# Designing an antibody Fv against a Microbacteriaceae antitoxin

The target antitoxin, possibly a single domain of it: MSNNTQDEPVQDQNSTTENDKVAGILQQQEADLAGHDEAQVLAALRQRFADGGHEVADDVVAEHARRIAGMEPNRFSQE

The starting Fv, with heavy chain (HC) and light chain (LC) each numbered sequentially: VH: EVQLQESGPSLVKPSQTLSLTCSVTGDSISLHAWSWIRKFPGNKLEYMGYINPSGGTVYHPSLKSRISITRDTSKNQYYLQLNSVTTEDTATYYCASNLGSVWGAGTTVTVSS VL: DIVLTQSPATLSVTPGDSVSLSCRASQSVSDYLHWYQQKSHESPRLLIKYASELHSGIPSRFSGSGSGTDFTLSINSVETEDFGMYFCQQLKSNPYTFGGGTKLEIK

The two are predicted to dock like this:
Amino acid sequence: MSNNTQDEPVQDQNSTTENDKVAGILQQQEADLAGHDEAQVLAALRQRFADGGHEVADDVVAEHARRIAGMEPNRFSQE
Amino acid sequence: EVQLQESGPSLVKPSQTLSLTCSVTGDSISLHAWSWIRKFPGNKLEYMGYINPSGGTVYHPSLKSRISITRDTSKNQYYLQLNSVTTEDTATYYCASNLGSVWGAGTTVTVSS
Amino acid sequence: DIVLTQSPATLSVTPGDSVSLSCRASQSVSDYLHWYQQKSHESPRLLIKYASELHSGIPSRFSGSGSGTDFTLSINSVETEDFGMYFCQQLKSNPYTFGGGTKLEIK
Repeated sequence: MSNNTQDEPVQDQNSTTENDKVAGILQQQEADLAGHDEAQVLAALRQRFADGGHEVADDVVAEHARRIAGMEPNRFSQE
Repeated sequence: EVQLQESGPSLVKPSQTLSLTCSVTGDSISLHAWSWIRKFPGNKLEYMGYINPSGGTVYHPSLKSRISITRDTSKNQYYLQLNSVTTEDTATYYCASNLGSVWGAGTTVTVSS
Repeated sequence: DIVLTQSPATLSVTPGDSVSLSCRASQSVSDYLHWYQQKSHESPRLLIKYASELHSGIPSRFSGSGSGTDFTLSINSVETEDFGMYFCQQLKSNPYTFGGGTKLEIK
């Protein structure tokens, strides 16, 4: 049975682990939603950050959503 | 506060490869997209391309055959490589956050024999 | 490529004047347009993002307006520190492009 938390309380280690989780969410959303409607991407990012308890400034989230919506769709994620 | 600093040679000969480093402090480079932009003599700015948090890149179509933007997240650095330079590549090169909120100081590169 | 045409090329004013700088896009960029200032021997400085959003730390005498193809940067009561180059940039489609700039200089 794993412990109650996935992160350590040490600031430097928590920041590194937190950054990796946020970057992983961004990477997955790029793969899944590149070229999709900006509002759809924004809603997905907000949900994923909220689900993981990540504190990302709203304007940073919005900037990523605009960037991802403007990317060419990933050909493996297109149908 | 995020800070960016370009480093690399100030003089490159025609047909050689221009290689520049951007060192980033104050944030992890894996959390944002990062750009290379250059300013030609005569105040003309050109957006060369950027690297995404995924490591994927987007390049100016006219540079696509000879540009490479890469990164090393363990060093918190990202890089520009521009192959087969000519005198027309003489410019001041800037690294910047993708949406332009933070810029490096710029480094002037002259391409000359 | 989306061409951004800035006018005028040079604008000579006295401190205290109010001015407007124009940026016109060759096709719609929606609100994906930023404004930058670049003084001599300095890096560009973001002033306005997404056509009208004042960037953090930028004085309120700067404002932006417009959408689609016609954009304006306004400076209410120019101060001596405002002289320099001003660029617009579109971020709608690759390649992202800059305007040719407007030089704001003292009369």

Every structure and every change in binding here is predicted, not measured.

## HC leucine 31 to arginine, HC serine 54 to aspartate

After these mutations, predicted affinity is far lower, and the starting design remains the incumbent. HC Leu31 originally packs against the target's Asn19 and Val22, its backbone hydrogen-bonding to His64, while HC Ser54 hydrogen-bonds to Glu30. (Residues without a chain label belong to the target.) The candidate has no reliable pose. Arginine may suit the leucine's spot poorly, and aspartate may repel Glu30.

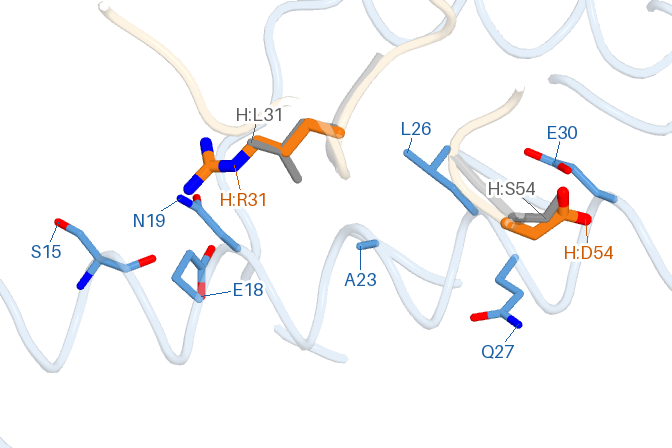
HC Arg31 and Asp54 are laid onto the earlier pose near Asn19, Ala23, Gln27 and Glu30, with old side chains gray, new ones orange and target residues blue. Each close-up shows one of several predicted models, with close polar atoms joined by dashes; the discussion ignores those that don't recur across predictions.

## HC serine 30 to isoleucine

With isoleucine here, the Fv is predicted to bind more tightly, and it becomes the incumbent. The serine only grazes Ala23, whereas HC Ile30 packs against both Ala23 and Asn19, probably burying more of that helix face. HC Pro53 also gains a backbone hydrogen bond to Gln27.

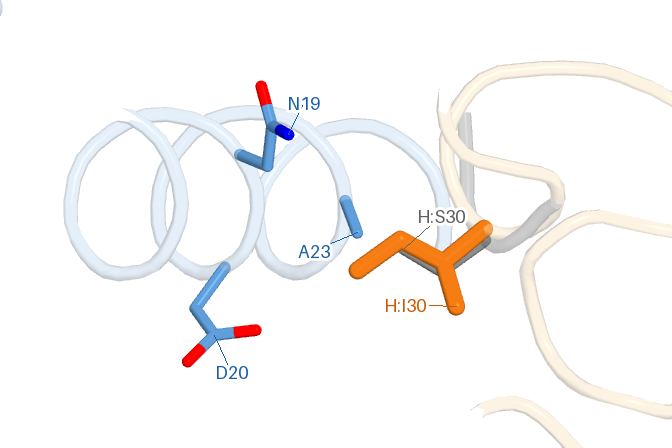
HC serine 30 to isoleucine is shown with Asn19, Asp20 and Ala23.

## HC alanine 33 to proline, HC tyrosine 50 to proline, HC asparagine 98 to glutamate

Modelled binding deteriorates after these mutations, so the incumbent stays. HC Pro33 and HC Glu98 pack against Arg67, which their predecessors only brush, and HC position 50 loses a faint contact with Met71. Two hydrogen bonds disappear: HC Asn52 to Arg67, and the HC Pro53 backbone to Gln27. Those losses may outweigh the new packing, but no single mutation can be blamed.

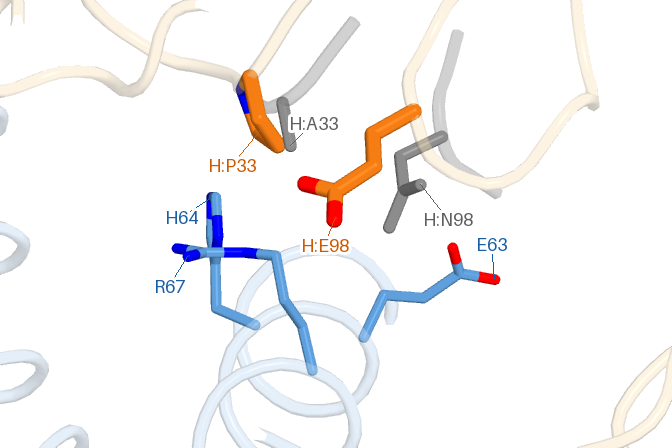
HC Pro33 and Glu98 appear with Glu63, His64 and Arg67.

## HC proline 53 to phenylalanine, LC lysine 49 to glutamine, LC tyrosine 50 to aspartate

All told, this candidate is expected to bind far more weakly and is dropped. In the incumbent, HC Pro53 rests on Leu26 and Arg67, LC Tyr50 rests on Arg66, and LC Lys49 has no lasting contact. No dependable pose emerges. Phenylalanine may be too bulky, or aspartate may not replace the aromatic packing.

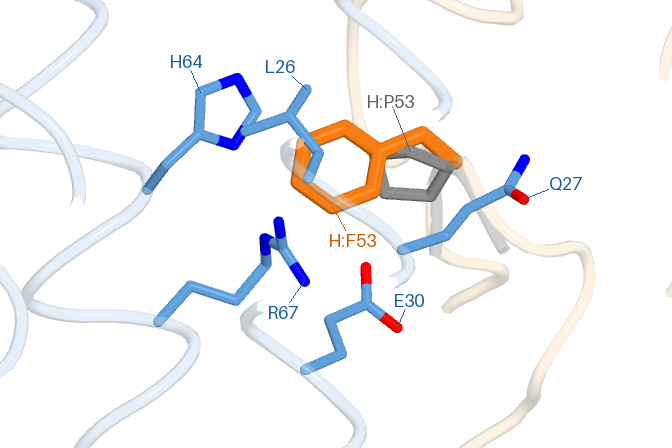
HC Phe53 is laid onto the earlier pose beside Leu26, Gln27 and Arg67.

## HC alanine 33 to proline, HC proline 53 to leucine

This pair likely makes the Fv a tighter binder, and it becomes the incumbent. HC Pro33 packs against Arg67. HC Leu53 keeps the Leu26 contact and the backbone bond to Gln27, while exchanging packing on Arg67 for Gln27. Elsewhere, HC Leu31 reaches Ala23, and LC Tyr32 trades its Glu38 hydrogen bond for bonds to the Arg66 and Gly70 backbones. HC Asn52 and HC Ser54 lose their hydrogen bonds. Better nonpolar fit plausibly compensates, though the credit cannot be divided.

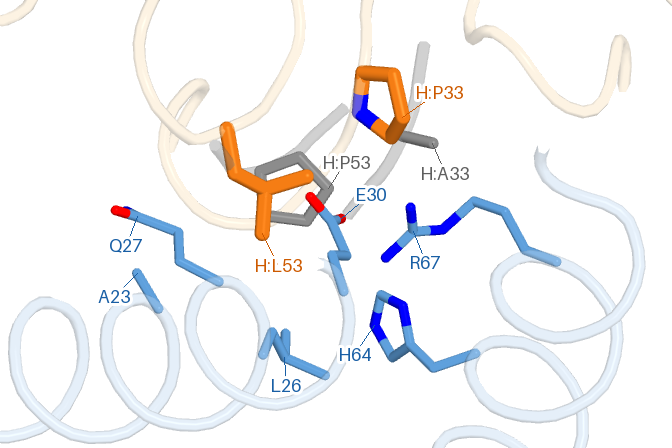
HC Leu53 and Pro33 are shown with Leu26, Gln27 and Arg67.

## HC threonine 57 to serine

With serine here, predicted association is on par with the incumbent, which is retained. Neither residue holds a contact, so the missing methyl group probably matters little. HC His32 gains packing on His64, while HC Leu53 loses its backbone bond to Gln27 and HC Ser54 its packing there.

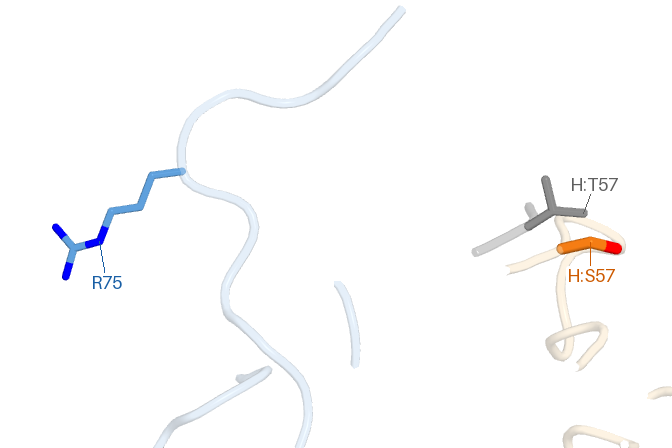
HC threonine 57 to serine is shown with Arg75.

## HC leucine 99 to glutamine

After the change to glutamine, computed affinity is about the same, and the incumbent stands. Both side chains pack against Arg67, suggesting that this contact tolerates a polar residue of similar size. HC Leu53 loses its backbone bond to Gln27 at no evident cost.

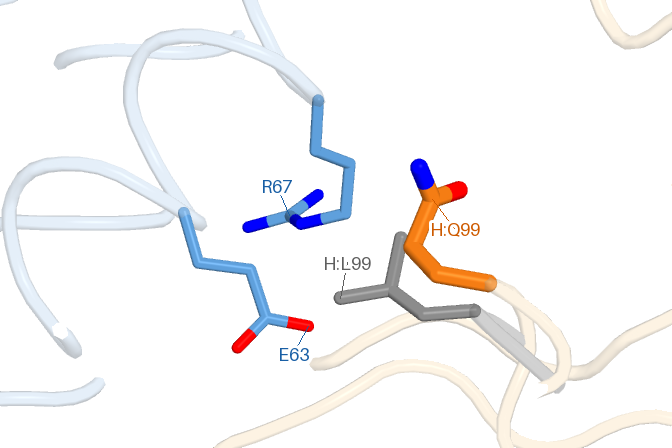
HC leucine 99 to glutamine appears beside Glu63 and Arg67.

## HC isoleucine 30 to methionine, HC tyrosine 50 to asparagine, LC tyrosine 32 to valine

This candidate is predicted to bind far more loosely and is set aside. In the incumbent, HC Ile30 covers Asn19, Asp20 and Ala23, HC Tyr50 has no persistent contact, and LC Tyr32 bonds to the Arg66 and Gly70 backbones. Valine cannot make those side-chain bonds, and flexible methionine may pack less neatly. Without a trustworthy pose, both explanations are tentative.

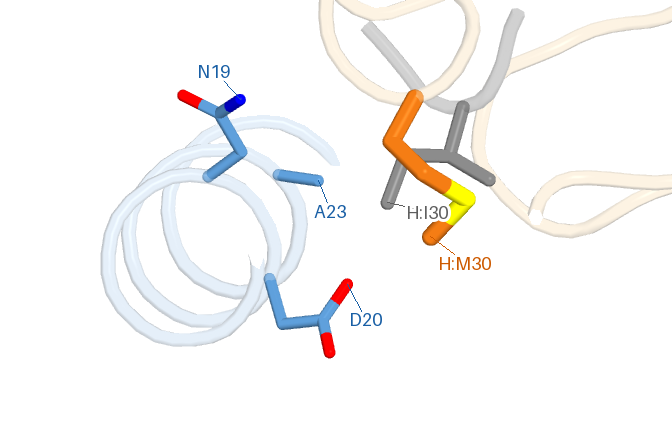
HC isoleucine 30 to methionine is shown with Asn19, Asp20 and Ala23.

## HC isoleucine 30 to lysine, HC serine 54 to asparagine

Predicted binding worsens with this pair, leaving the incumbent in place. HC Lys30 forms a salt bridge with Asp20 but gives up the packing on Asn19 and Ala23. HC Asn54 touches Gln27 as the serine does. Surface salt bridges compete with water, so this one may not repay the lost packing, although the lysine is not tested alone.

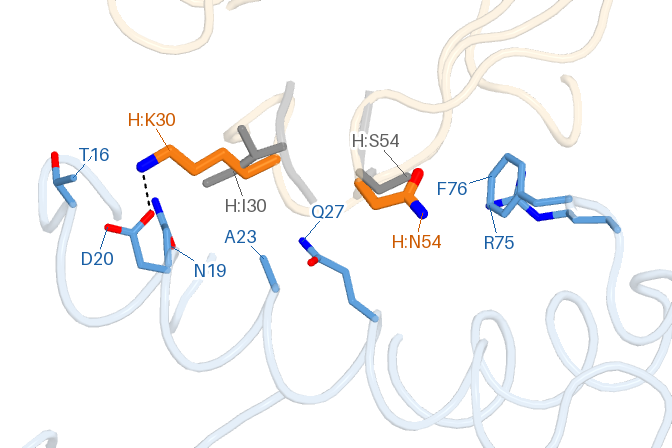
HC Lys30 and Asn54 appear with Asn19, Asp20, Ala23 and Gln27.

## HC tyrosine 50 to proline

Overall, the proline variant binds more strongly in the prediction and becomes the incumbent. Neither residue makes a stable contact, so the contacts do not directly explain the gain. LC Tyr50 now packs against Glu63, while the HC Leu53 backbone bond and HC Ser54 packing at Gln27 are lost. This mutation also belongs to an earlier losing trio, showing how a group can mask a useful change.

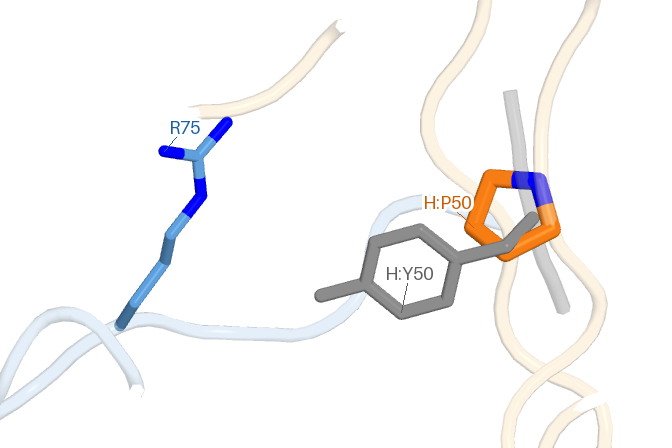
HC tyrosine 50 to proline is shown with Arg75.

## LC tyrosine 32 to histidine

Histidine here likely makes a looser binder and is not kept. It still packs against Gly70 but loses the bonds to the Arg66 and Gly70 backbones, probably because it lacks tyrosine's reach. HC Leu99 also leaves Arg67, and LC Tyr50 loses its packing and hydrogen bond with Glu63.

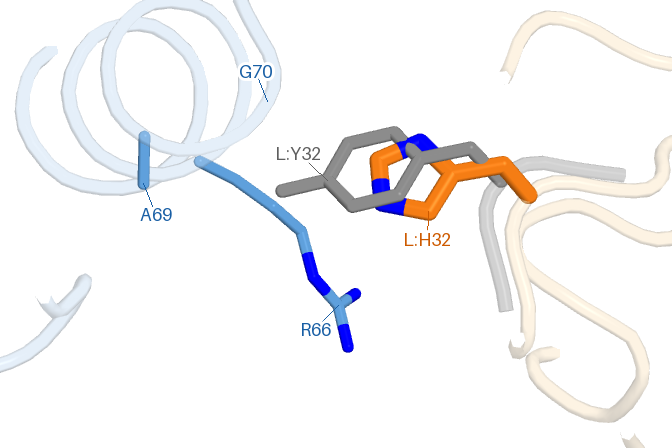
LC tyrosine 32 to histidine appears with Arg66, Ala69 and Gly70.

## HC glycine 55 to serine, LC tyrosine 32 to serine

For this pair, modelled association is strongly disfavored relative to the incumbent, which stays. The Fv adopts a different pose. HC Ser55 packs against and hydrogen-bonds to Glu55, where the glycine has no regular contact, but LC Ser32 keeps none of the tyrosine's interactions. Losing that ring may help dislodge the Fv, and new contacts in another pose need not signal progress.

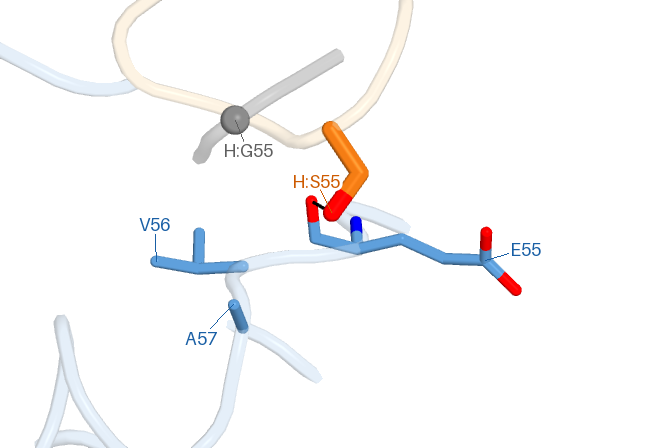
HC glycine 55 to serine is shown near Glu55, Val56 and Ala57, with the old binder laid onto the new pose.

## HC leucine 31 to proline, HC proline 33 to alanine, HC leucine 53 to valine

After these mutations, expected affinity is much lower, and the incumbent holds. All three original residues pack on the target: HC Leu31 on Asn19, Val22 and Ala23, HC Pro33 on Arg67, and HC Leu53 on Leu26 and Gln27. No convincing pose is found. Smaller side chains may leave gaps, and proline may distort the backbone that bonds to His64.

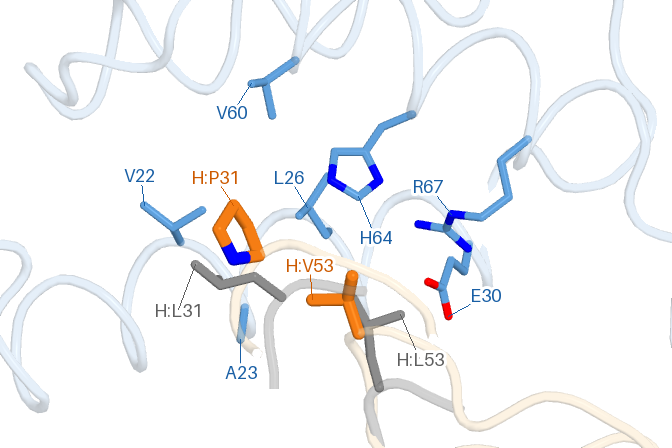
HC Pro31 and Val53 appear with Val22, Ala23, Leu26 and His64.

## LC asparagine 94 to glycine

With glycine here, the Fv is predicted to bind much like the incumbent, so the asparagine stays. Neither residue engages the target in this pose, which probably explains the indifference.

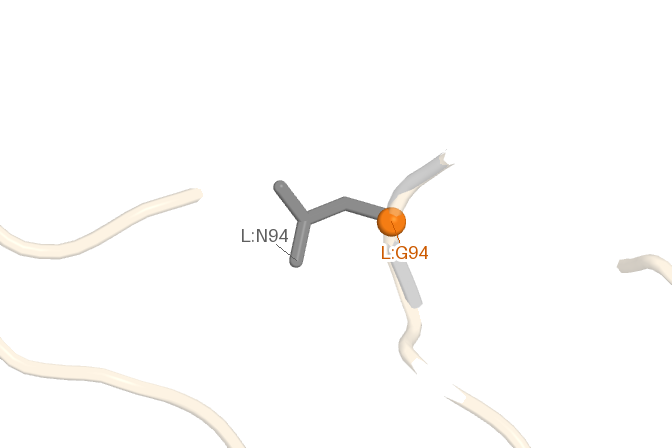
LC asparagine 94 to glycine is shown with no target residue near enough to draw.

## HC leucine 31 to glutamine, LC tyrosine 50 to glutamate

Computed binding deteriorates sharply, and the pair is discarded. The incumbent's HC Leu31 sits on Asn19, Val22 and Ala23, while LC Tyr50 packs against Glu63 and Arg66 and hydrogen-bonds to Glu63. The candidate's pose is unreliable. Glutamine may be too polar for the leucine's patch, and glutamate could repel Glu63.

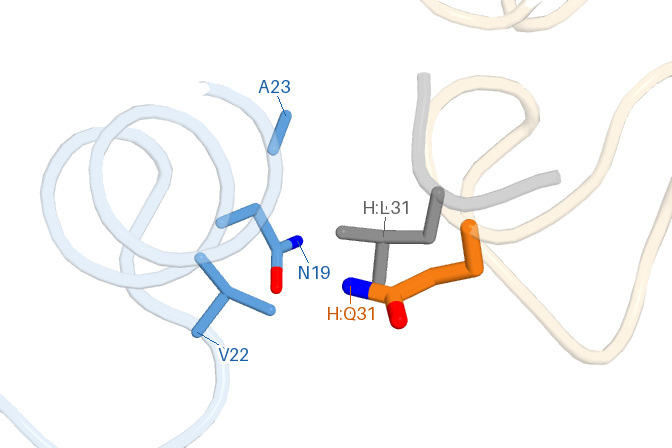
HC Gln31 is laid onto the earlier pose beside Asn19, Val22 and Ala23.

## HC leucine 31 to methionine

On balance, the methionine variant is predicted to bind more weakly and is not adopted. It keeps Asn19, Val22 and the backbone bond to His64 but loses Ala23, and LC Tyr50 stops packing on Glu63. Since methionine is also nonpolar, leucine's branched shape appears to matter.

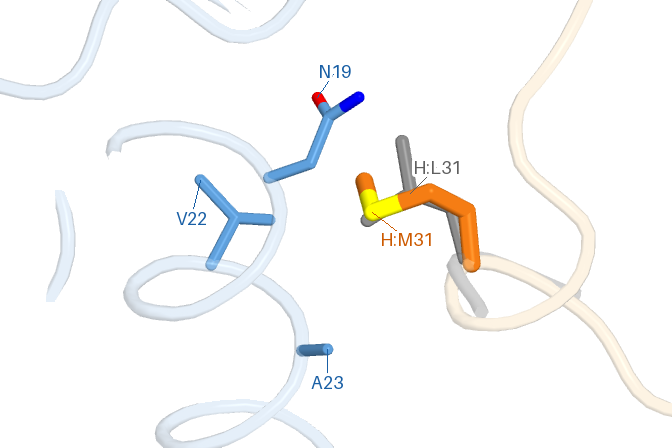
HC leucine 31 to methionine appears with Asn19, Val22 and Ala23.

## HC asparagine 52 to glycine, HC asparagine 98 to glutamate, LC proline 95 to histidine

These mutations likely make a tighter binder, and the candidate becomes the incumbent. None of the replaced residues holds a steady contact. Now HC Glu98 forms a salt bridge with Arg75, HC Gly52 brushes Phe76, and LC His95 remains unengaged. HC Pro50 packs against Phe76, and HC Val58 against Arg75 and Phe76. Glycine may make room for this target loop while glutamate secures it, though neither is tested alone. The gain comes despite HC Leu99 leaving Glu63 and LC Tyr32 losing its bonds to the target's backbone.

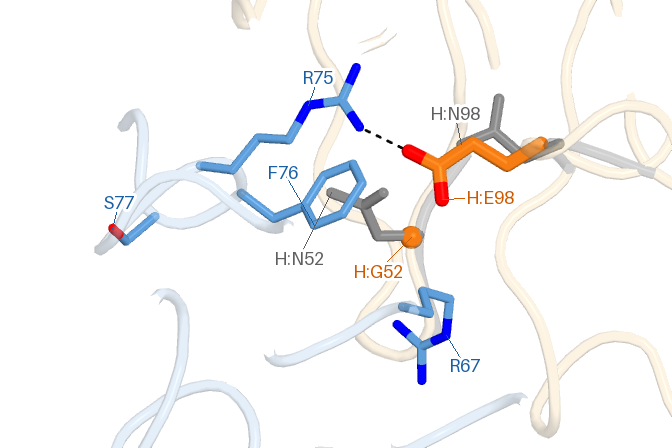
HC Glu98 and Gly52 are shown with Arg67, Arg75 and Phe76.

## LC asparagine 94 to glycine, on the new incumbent

For the glycine variant, predicted association again matches the incumbent, which is kept. LC Asn94 now packs against Glu72 and Arg75, and its backbone bonds to Arg75. Glycine loses the packing but makes backbone hydrogen bonds to both, suggesting that the side chain is dispensable.

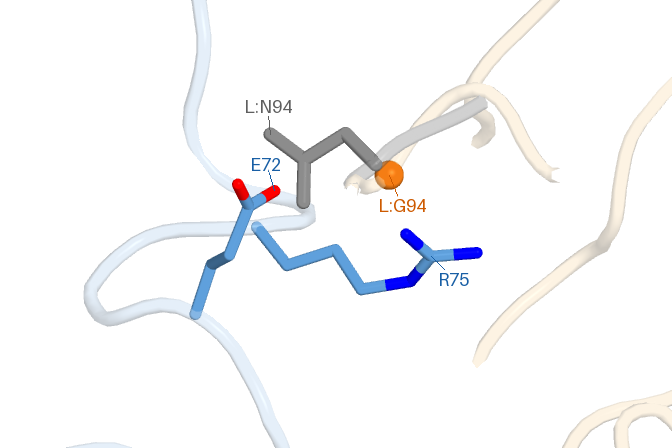
LC asparagine 94 to glycine appears with Glu72 and Arg75.

## The resulting design

The best design carries HC Ile30, Pro33, Pro50, Gly52, Leu53 and Glu98, plus LC His95. Its modelled interface is confident, and it is predicted to bind far better than the start.

Its sequence: VH: EVQLQESGPSLVKPSQTLSLTCSVTGDSIILHPWSWIRKFPGNKLEYMGPIGLSGGTVYHPSLKSRISITRDTSKNQYYLQLNSVTTEDTATYYCASELGSVWGAGTTVTVSS VL: DIVLTQSPATLSVTPGDSVSLSCRASQSVSDYLHWYQQKSHESPRLLIKYASELHSGIPSRFSGSGSGTDFTLSINSVETEDFGMYFCQQLKSNHYTFGGGTKLEIK

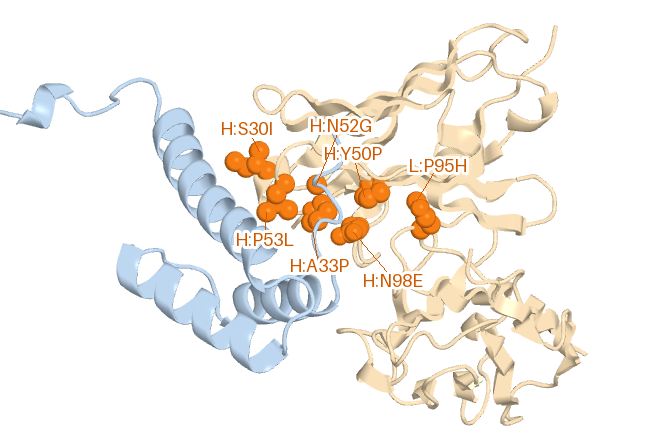
The whole complex shows the target in pale blue, the binder in pale orange and the mutated side chains as orange spheres.

## What this target wants from a binder

The predictions favor branched, nonpolar side chains along the helix from Asn19 to Gln27: HC Ile30, HC Leu31 and HC Leu53. Every candidate that replaces HC Leu31 fares worse, even with methionine alone.

On the helix from His64 to Gly70, they favor the packing of LC Tyr32 on Gly70 and LC Tyr50 on Arg66, which also forms salt bridges with LC Asp31 and LC Glu53. HC His32 meets His64, while HC Pro33 and HC Leu99 cover Arg67, with glutamine tolerated at HC position 99.

At the Arg75 and Phe76 loop, the favored arrangement combines acidic HC Glu98, small HC Gly52, nonpolar HC Pro50 and HC Val58, and a hydrogen bond from LC Tyr96 to Arg75. HC position 57 and LC position 94 accept the smaller residues tried.

The predictions discourage shrinking the two LC tyrosines at positions 32 and 50, putting polar or charged residues at HC positions 30 and 31, and placing acids beside Glu30 or Glu63, though most of that evidence comes from combined mutations.